The target is a DUF6966 domain-containing protein from Flavobacteriaceae.

Target sequence: MKQILQDILEILKTVGERQWIPVFENFILGMEISKSKELKKNIRMIYGGVGSFNDLVLYQNGQLCHKENTMLDELRRKLFKRITE

Starting nanobody, numbered sequentially along the chain: QVQLQESGGGLVQAGGSLRLSCKASGILARFNRVTWYRQAPGKERELVALILRSGSTATVDSVKGRFTISRDNVQNTVYLEMNNLKPEDTAVYYCNADNFNEGEAYWGQGTQVTVSS

Predicted complex (target, then binder):
């Protein structure tokens, strides 16, 4: 799980997605200070609603990213599987 | 289980137009995102256009103004309208549907688009 969170954070930093960077930094910190079940609950909360993590599409300099969106989609699916049964 | 079926590919001259369809066997509106990808011989698969559940769309710069993605939720079909086609657009085109809340992705088998000079 930690590696998936770190890989997501690296993509977000690479494209400059400022709104979601601190969210994933906090999840990574939470790996050390929160119980696994509580952290998974907090991560799950970003997967719903309008403007959620599910709606995130990556742009760089106003242009739709190719590789980073594809990589994020795979990691987004993997993360959800890790935090659910 | 959802199945996706692409259609509408073929051989067309440069400057021509094609309309690709991606028909889903289930309710397409439940997916967070539907994406068209393409893969030319000897190249990596690349993202072309996407449509979100909200109806918002995005296209890559190389096809901006030439390709338009749209969706019909009654027919459970996503379309890729391709205009002013170039030989560089020659590829197998795939549709992909993602349901991130269930960690699921579905792919079609692809449809060949060949643009002759």
């Amino acid at each position: 799980m930690k590696q998936i969170l770190q890989d997501i954070l690296e993509i977000l930093k690479t494209v400059g997605e400022r709104q979601w960077i601190p969210v994933f930094e906090n999840f990574i910190l939470g790996m050390e200070i929160s119980k696994s079940k509580e952290l998974k609950k907090n991560i799950r909360m970003i997967y719903g609603g309008v403007g959620s993590f599910n709606d995130l599409v990556l742009y760089q300099n106003g242009q739709l990213c190719h590789k980073e969106n594809t990589m994020l989609d795979e990691l987004r699916r993997k993360l959800f599987k890790r935090i659910t049964e | 289980q959802v199945q996706l079926q692409e259609s509408g590919g073929g051989l067309v001259q440069a400057g021509g137009s094609l309309r690709l369809s991606c028909k889903a066997s289930g309710i397409l509106a439940r997916f967070n995102r539907v994406t068209w990808y393409r893969q030319a011989p000897g190249k990596e698969r690349e993202l072309v256009a996407l449509i979100l559940r909200s109806g918002s769309t995005a296209t890559v710069d190389s096809v901006k103004g030439r390709f338009t993605i749209s969706r019909d939720n009654v027919q459970n079909t996503v379309y890729l309208e391709m205009n002013n086609l170039k030989p560089e657009d020659t590829a197998v085109y795939y549709c992909n549907a993602d349901n991130f809340n269930e960690g699921e992705a579905y792919w079609g088998q692809g449809t060949q688009v060949t643009v002759s000079s």

All structures and binding effects described here come from prediction rather than measurement.

The first candidate makes two mutations in the binder's CDR2, Leu50→Asn and Thr59→Ala. Leu50 rests against the target's Val57, while Thr59 only grazes its Leu64. Set against the running best, here the starting design, the variant is predicted to bind far worse. It has no reliable pose to inspect, but a polar amide probably makes a poor partner for valine.

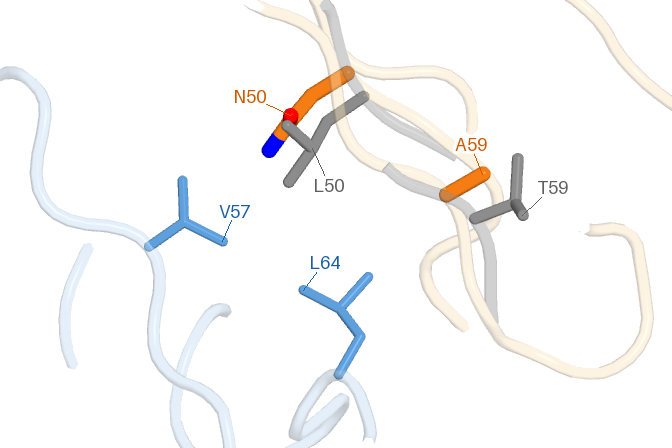
Leu50→Asn and Thr59→Ala by the target's Val57 and Leu64, with old side chains gray, new ones orange and target residues blue. Here and below, any dashes link polar atoms that lie close in one sampled model; the discussion ignores those that don't recur across predictions.

Next come Glu102→Asp and Gly103→Asn in CDR3. Glu102 brushes the target's Phe80, and Gly103 lies lightly against Arg77, Phe80 and Lys81. The predicted advantage goes to the running best. No dependable pose emerges, and such faint contacts explain little, though the loop may need glycine's conformational freedom.

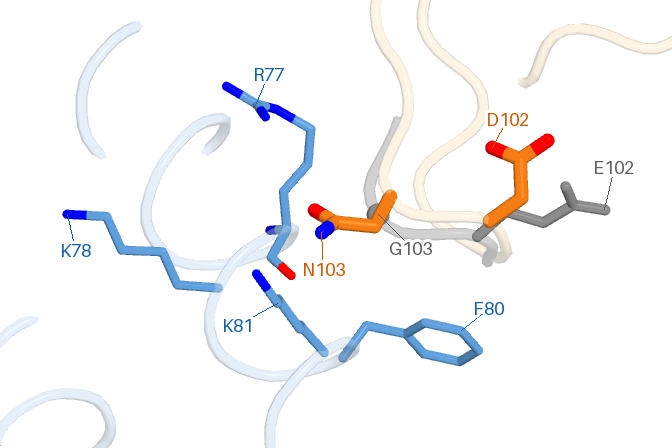
Gly103→Asn and Glu102→Asp near the target's Arg77, Phe80 and Lys81.

Arg33→Val in CDR1 is paired with Ala105→Tyr in CDR3. Arg33 hydrogen-bonds to the target's Leu56 backbone and forms a salt bridge with Asp73, despite the like charge of Arg76 nearby. Ala105 sits against the target's Arg77. This variant is expected to associate far less readily than the running best. Its placement is uncertain, but valine can make neither of arginine's polar interactions, and tyrosine may crowd Arg77.

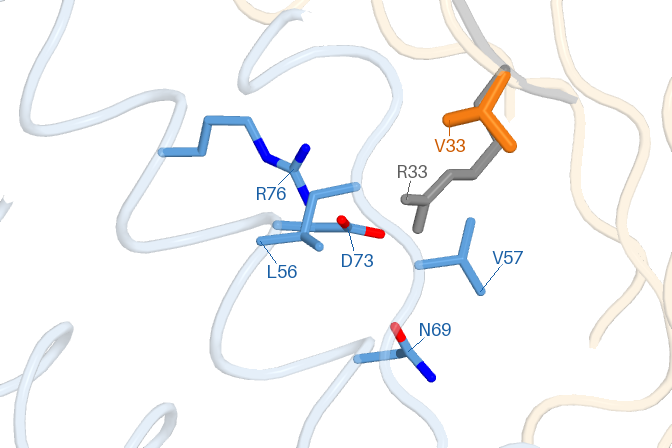
Arg33→Val, laid onto the earlier design's pose, with the target's Leu56, Asp73 and Arg76.

The next candidate touches each CDR, with Asn32→Asp, Leu52→Thr and Ala105→Glu. The original residues lie against the target's Asn54, Val57 and Arg77, respectively. In the model, this form performs better than the running best and takes its place. Asp32 adds a hydrogen bond to Asn54, Glu105 makes a salt bridge with Arg77, and the binder's Arg33 gains a hydrogen bond to the Asn54 backbone. Thr52 merely skims Asp55 and Val57. The new polar interactions plausibly outweigh the lost packing, though the credit cannot be divided.

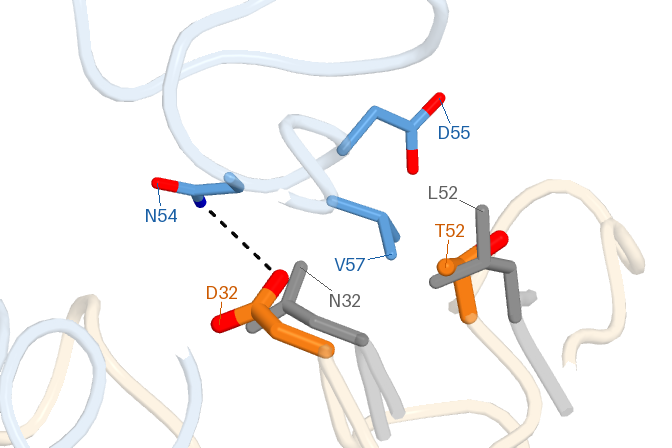
Leu52→Thr and Asn32→Asp beside the target's Asn54, Asp55 and Val57.

Phe100→Arg and Asn101→Ser alter the middle of CDR3. Phe100 nestles among the target's Tyr47, Asn54, Asp73, Arg76 and Arg77, while Asn101 hydrogen-bonds to Asn54 and leans on Phe80. Relative to the running best, computed binding is much worse. The model cannot settle on a pose. The likely trouble is trading a well-packed ring for a positive charge beside two target arginines, and serine may also fall short of Asn54.

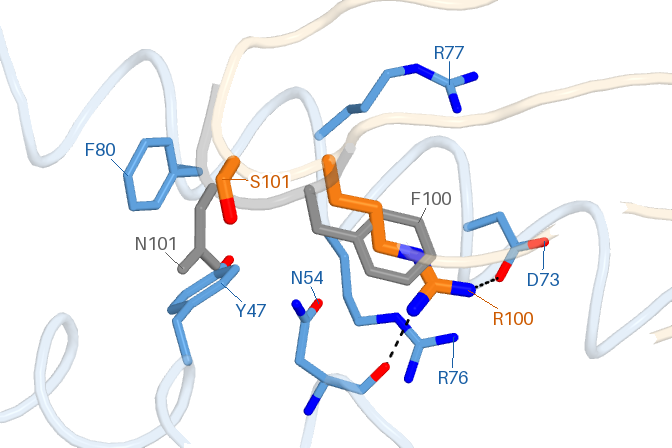
Phe100→Arg and Asn101→Ser among the target's Tyr47, Asn54, Arg76, Arg77 and Phe80.

Asp32→Glu and Gly103→Leu follow. Asp32 hydrogen-bonds to the target's Asn54, and in the running best the Gly103 backbone does the same with Lys81. All told, the variant is predicted to bind more weakly. Glu32 still touches Asn54 and Leu103 settles against Phe80 and Lys81, but both hydrogen bonds are gone. The binder's Tyr37 also loses its packing with the target's Thr70, and Phe100 with Tyr47, which suggests that the larger side chains shift the fit.

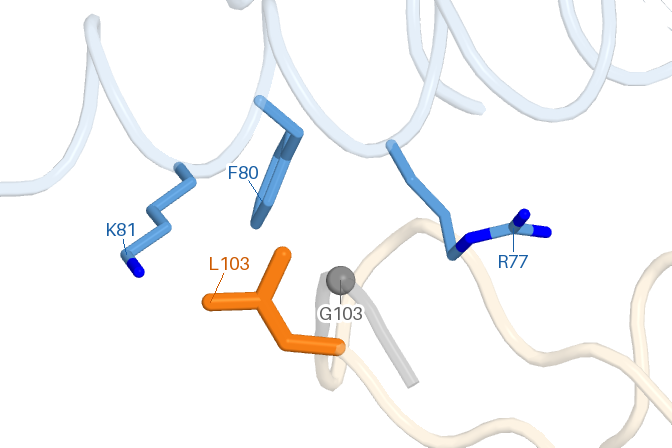
Gly103→Leu next to the target's Arg77, Phe80 and Lys81.

Now the mutations are Ser54→Gly in CDR2 and Asp98→Asn in CDR3. The binder's Ser54 contacts the target's Val50 and hydrogen-bonds to Asp55. Asp98 forms a salt bridge with Arg77 but also sits near the negative Asp73. Compared with the running best, predicted binding is superior, and both mutations are kept. Gly54 hardly reaches the target, while Asn98 holds Arg77 through a hydrogen bond. A neutral amide may suit this spot because it engages the arginine without repelling Asp73, although glycine could contribute too.

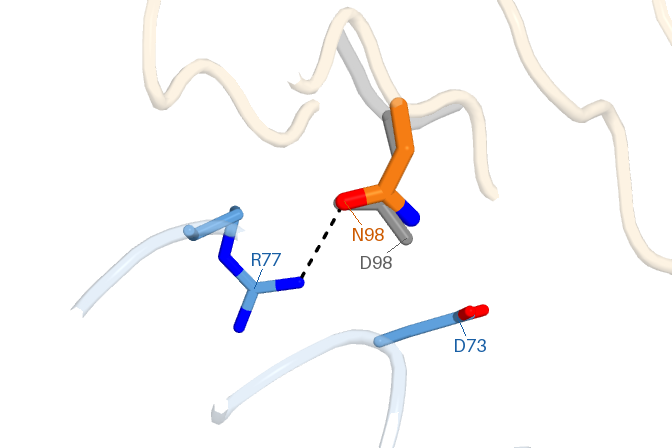
Asp98→Asn with the target's Asp73 and Arg77.

Asn99→Asp and Glu102→Thr both fall in CDR3. Asn99 has no persistent target contact, and Glu102 only brushes Phe80. The prediction is roughly a tie, so the running best stays. Asp99 likewise makes no lasting contact, Thr102 skims Phe80 and Lys81, and the binder's Asn101 picks up a hydrogen bond to the target's Gly48 backbone. Both positions seem peripheral enough to tolerate these changes.

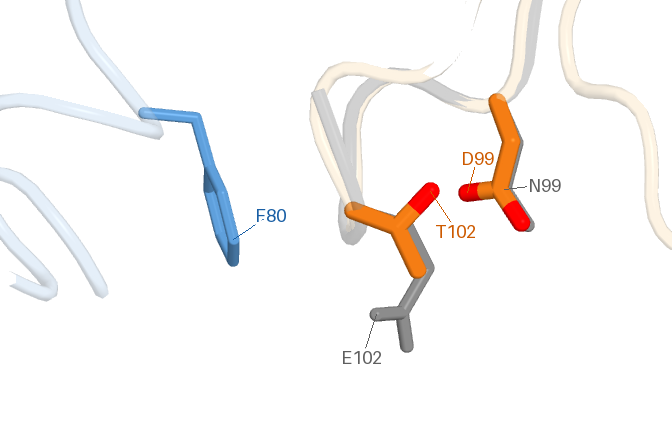
Glu102→Thr and Asn99→Asp, shown with the target's Phe80.

The next candidate combines Asp32→Asn with Phe100→Trp. Asp32 is hydrogen-bonded to the target's Asn54, and Phe100 fills the site between Tyr47 and the helix bearing Asp73, Arg76 and Arg77. The variant is expected to associate much less readily than the running best. Trp100 keeps all of phenylalanine's partners and even hydrogen-bonds to Asn54. Asn32, however, drifts to the edge of contact, and the binder's Arg33 loses its bond to the Asn54 backbone. That weakened network, or the larger ring, could be responsible.

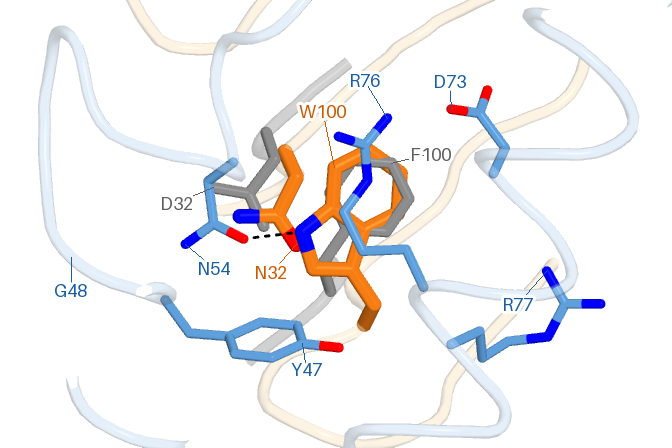
Phe100→Trp and Asp32→Asn around the target's Tyr47, Asn54, Asp73, Arg76 and Arg77.

Arg33→Lys and Phe100→Met preserve charge and hydrophobicity, respectively. Arg33 links the target's Asp73 with the backbones of Asn54 and Leu56, and Phe100 occupies its site by Arg76 and Arg77. This form performs far worse than the running best in the model. Lys33 keeps the salt bridge but makes neither backbone hydrogen bond, and Met100 loses Arg77. Shape probably matters at both positions: lysine lacks the guanidinium's spread of donors, and methionine lacks a flat ring.

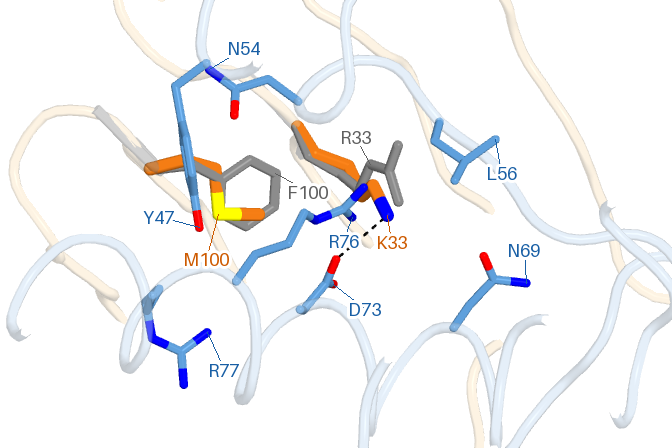
Phe100→Met and Arg33→Lys with the target's Asn54, Leu56, Asp73, Arg76 and Arg77.

Arg33→Leu, Arg53→Leu and Glu102→Met each replace a charge with a hydrophobic group. Arg33 has its bonds to the target's Asn54, Leu56 and Asp73, whereas Arg53 in CDR2 only grazes Asp55, and Glu102 grazes Phe80. Computed binding comes out far below that of the running best. There is no trustworthy pose, but Arg33 has the most to lose, and leucine offers nothing to a carboxylate or to backbone carbonyls.

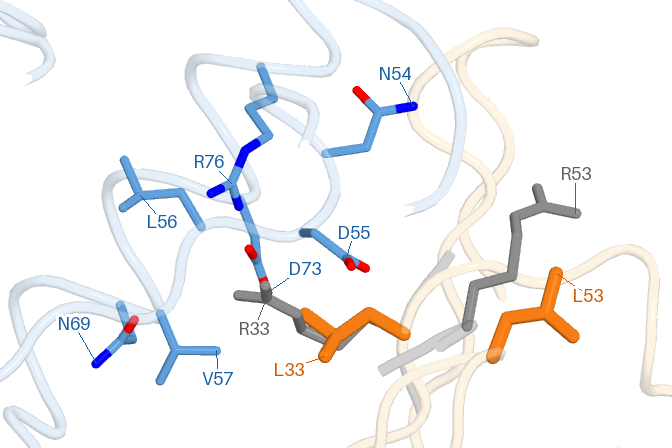
Arg33→Leu and Arg53→Leu, laid onto the earlier design's pose, near the target's Asn54, Asp55, Leu56 and Asp73.

Asp32→Asn, Gly54→Asp and Phe100→Ile come together next. Asp32 bonds to the target's Asn54, the binder's Gly54 lies loosely by Val50 and Asp55, and Phe100 spans from Tyr47 to Arg77. Overall, the variant is predicted to bind much more weakly. With Asn32, the hydrogen bonds from positions 32 and 33 to Asn54 again disappear. The new Asp54 puts a negative charge beside the target's Asp55, and Ile100 misses Asp73 and Arg77. Any of these could be costly.

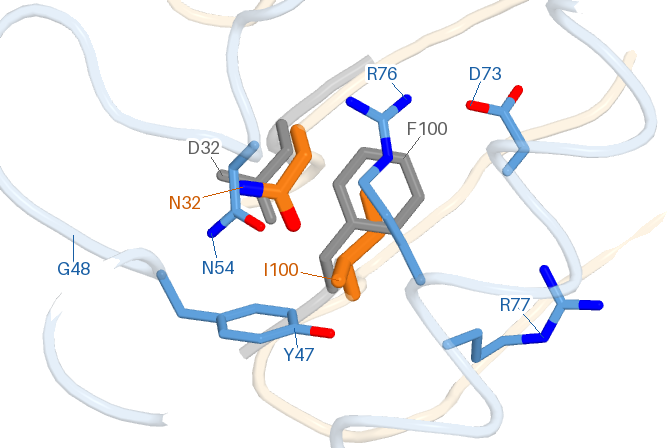
Phe100→Ile and Asp32→Asn among the target's Tyr47, Asn54, Asp73, Arg76 and Arg77.

Another candidate carries Arg33→Gln, Phe100→Ser and Asn101→Ser. All three original residues contact the target's Asn54, with Arg33 also pairing with Asp73, Phe100 lying against Arg76 and Arg77, and Asn101 touching Phe80. Measured against the running best by prediction, its binding is greatly inferior. No credible pose is found. Glutamine cannot form the salt bridge, and serine would presumably leave the ring's site largely empty.

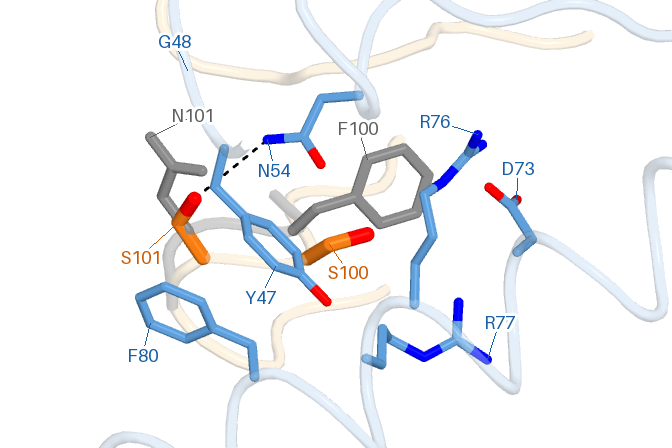
Phe100→Ser and Asn101→Ser with the target's Tyr47, Asn54, Arg76, Arg77 and Phe80.

Asp32→Thr and Asn98→Gln change residues that hydrogen-bond to the target's Asn54 and Arg77, respectively. The running best has a large predicted advantage. Gln98 still bonds to Arg77, and the binder's Asn101 gains a bond to the target's Tyr47 backbone, but Thr32 scarcely reaches Asn54. As with glutamate and asparagine at position 32, the lost hydrogen bond is a suspect, though it may not explain so large a drop.

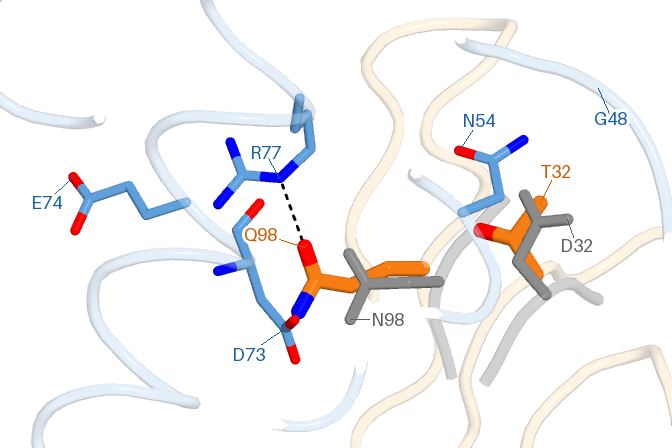
Asn98→Gln and Asp32→Thr near the target's Asn54, Asp73 and Arg77.

Phe31→Ile in CDR1 accompanies Glu105→Asp in CDR3. Phe31 makes no steady contact with the target, while Glu105 lies against Arg77 in a salt bridge. The variant is expected to associate more readily, and it becomes the running best. Ile31 also stays off the target, and Asp105 preserves both interactions with Arg77. The binder's Glu104 now forms a salt bridge with the target's Lys81, and framework Val60 takes over from Leu47 against the target's His66. The shorter acid may seat CDR3 better, though an indirect effect of Ile31 is possible.

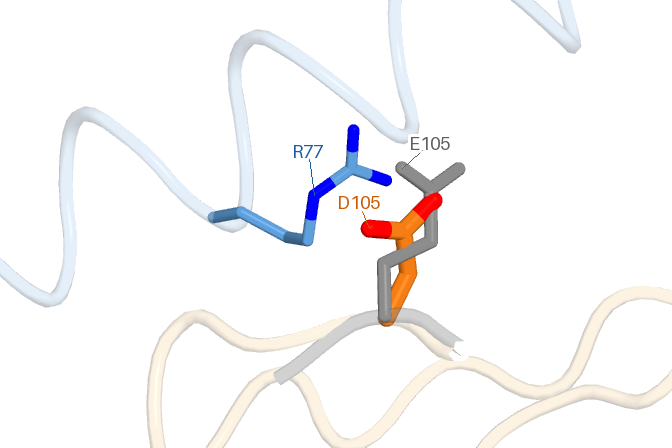
Glu105→Asp beside the target's Arg77.

Leu50→Tyr and Thr59→Val in CDR2 are tried with Asn98→Ser. Leu50 rests on the target's Val57, Thr59 grazes Leu64, and Asn98 hydrogen-bonds to Arg77. This form is modelled to bind far worse than the running best. Without a reliable pose the cause is uncertain, but tyrosine may be too bulky beside Val57, and serine too short to reach Arg77.

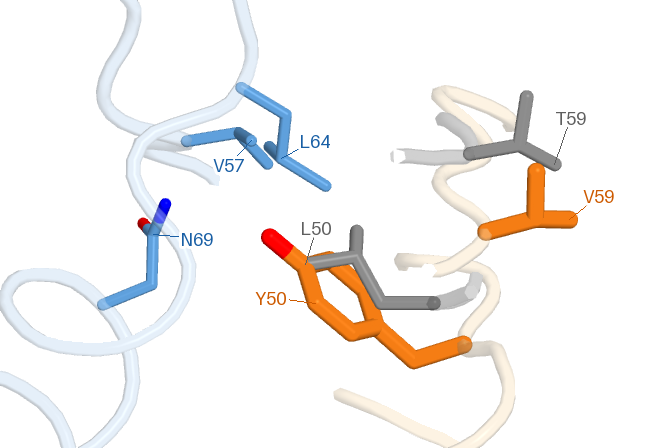
Leu50→Tyr and Thr59→Val by the target's Val57, Leu64 and Asn69.

The best design overall carries Phe31→Ile, Asn32→Asp, Leu52→Thr, Ser54→Gly, Asp98→Asn and Ala105→Asp. It is predicted to bind far better than the starting nanobody, with a confidently modelled interface.

Final sequence: QVQLQESGGGLVQAGGSLRLSCKASGILARIDRVTWYRQAPGKERELVALITRGGSTATVDSVKGRFTISRDNVQNTVYLEMNNLKPEDTAVYYCNANNFNEGEDYWGQGTQVTVSS

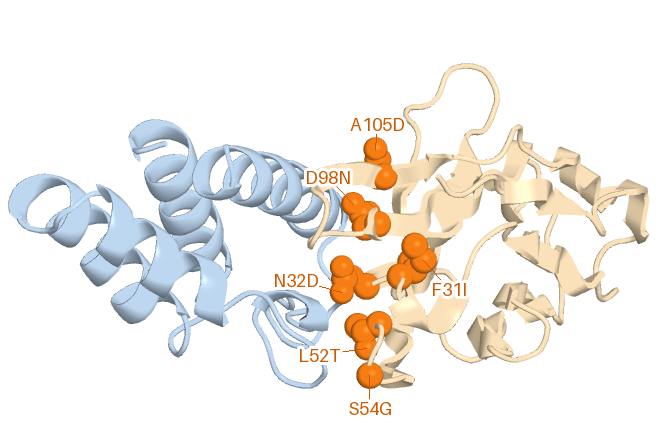
The final complex, with the target pale blue, the binder pale orange and side chains that differ from the start as orange spheres.

For this target, the predictions favor a binder built around Arg33 and Phe100. The arginine ties the target's Asp73 to its Asn54 and Leu56 backbones, and the phenyl ring fits among Tyr47, Asn54, Asp73, Arg76 and Arg77. Every candidate replacing either is predicted to bind far worse, although each also carries other mutations.

Around that core, the models favor short hydrogen-bonding side chains, Asp32 and Asn101, at the target's Asn54. Its Arg77 and Lys81 suit the acids Asp105 and Glu104, while neutral Asn98 appears preferable close to Asp73. The binder's Leu50, Ala58 and Val60 supply modest hydrophobic surfaces for the target's Val57, Leu64 and His66, and framework Tyr37 hydrogen-bonds to Thr70. Positions 99 and 102 seem to allow some variation. The predictions argue against replacing Gly103, putting a polar or bulky residue at position 50, or adding an acid beside the target's Asp55 or a base in the ring's site.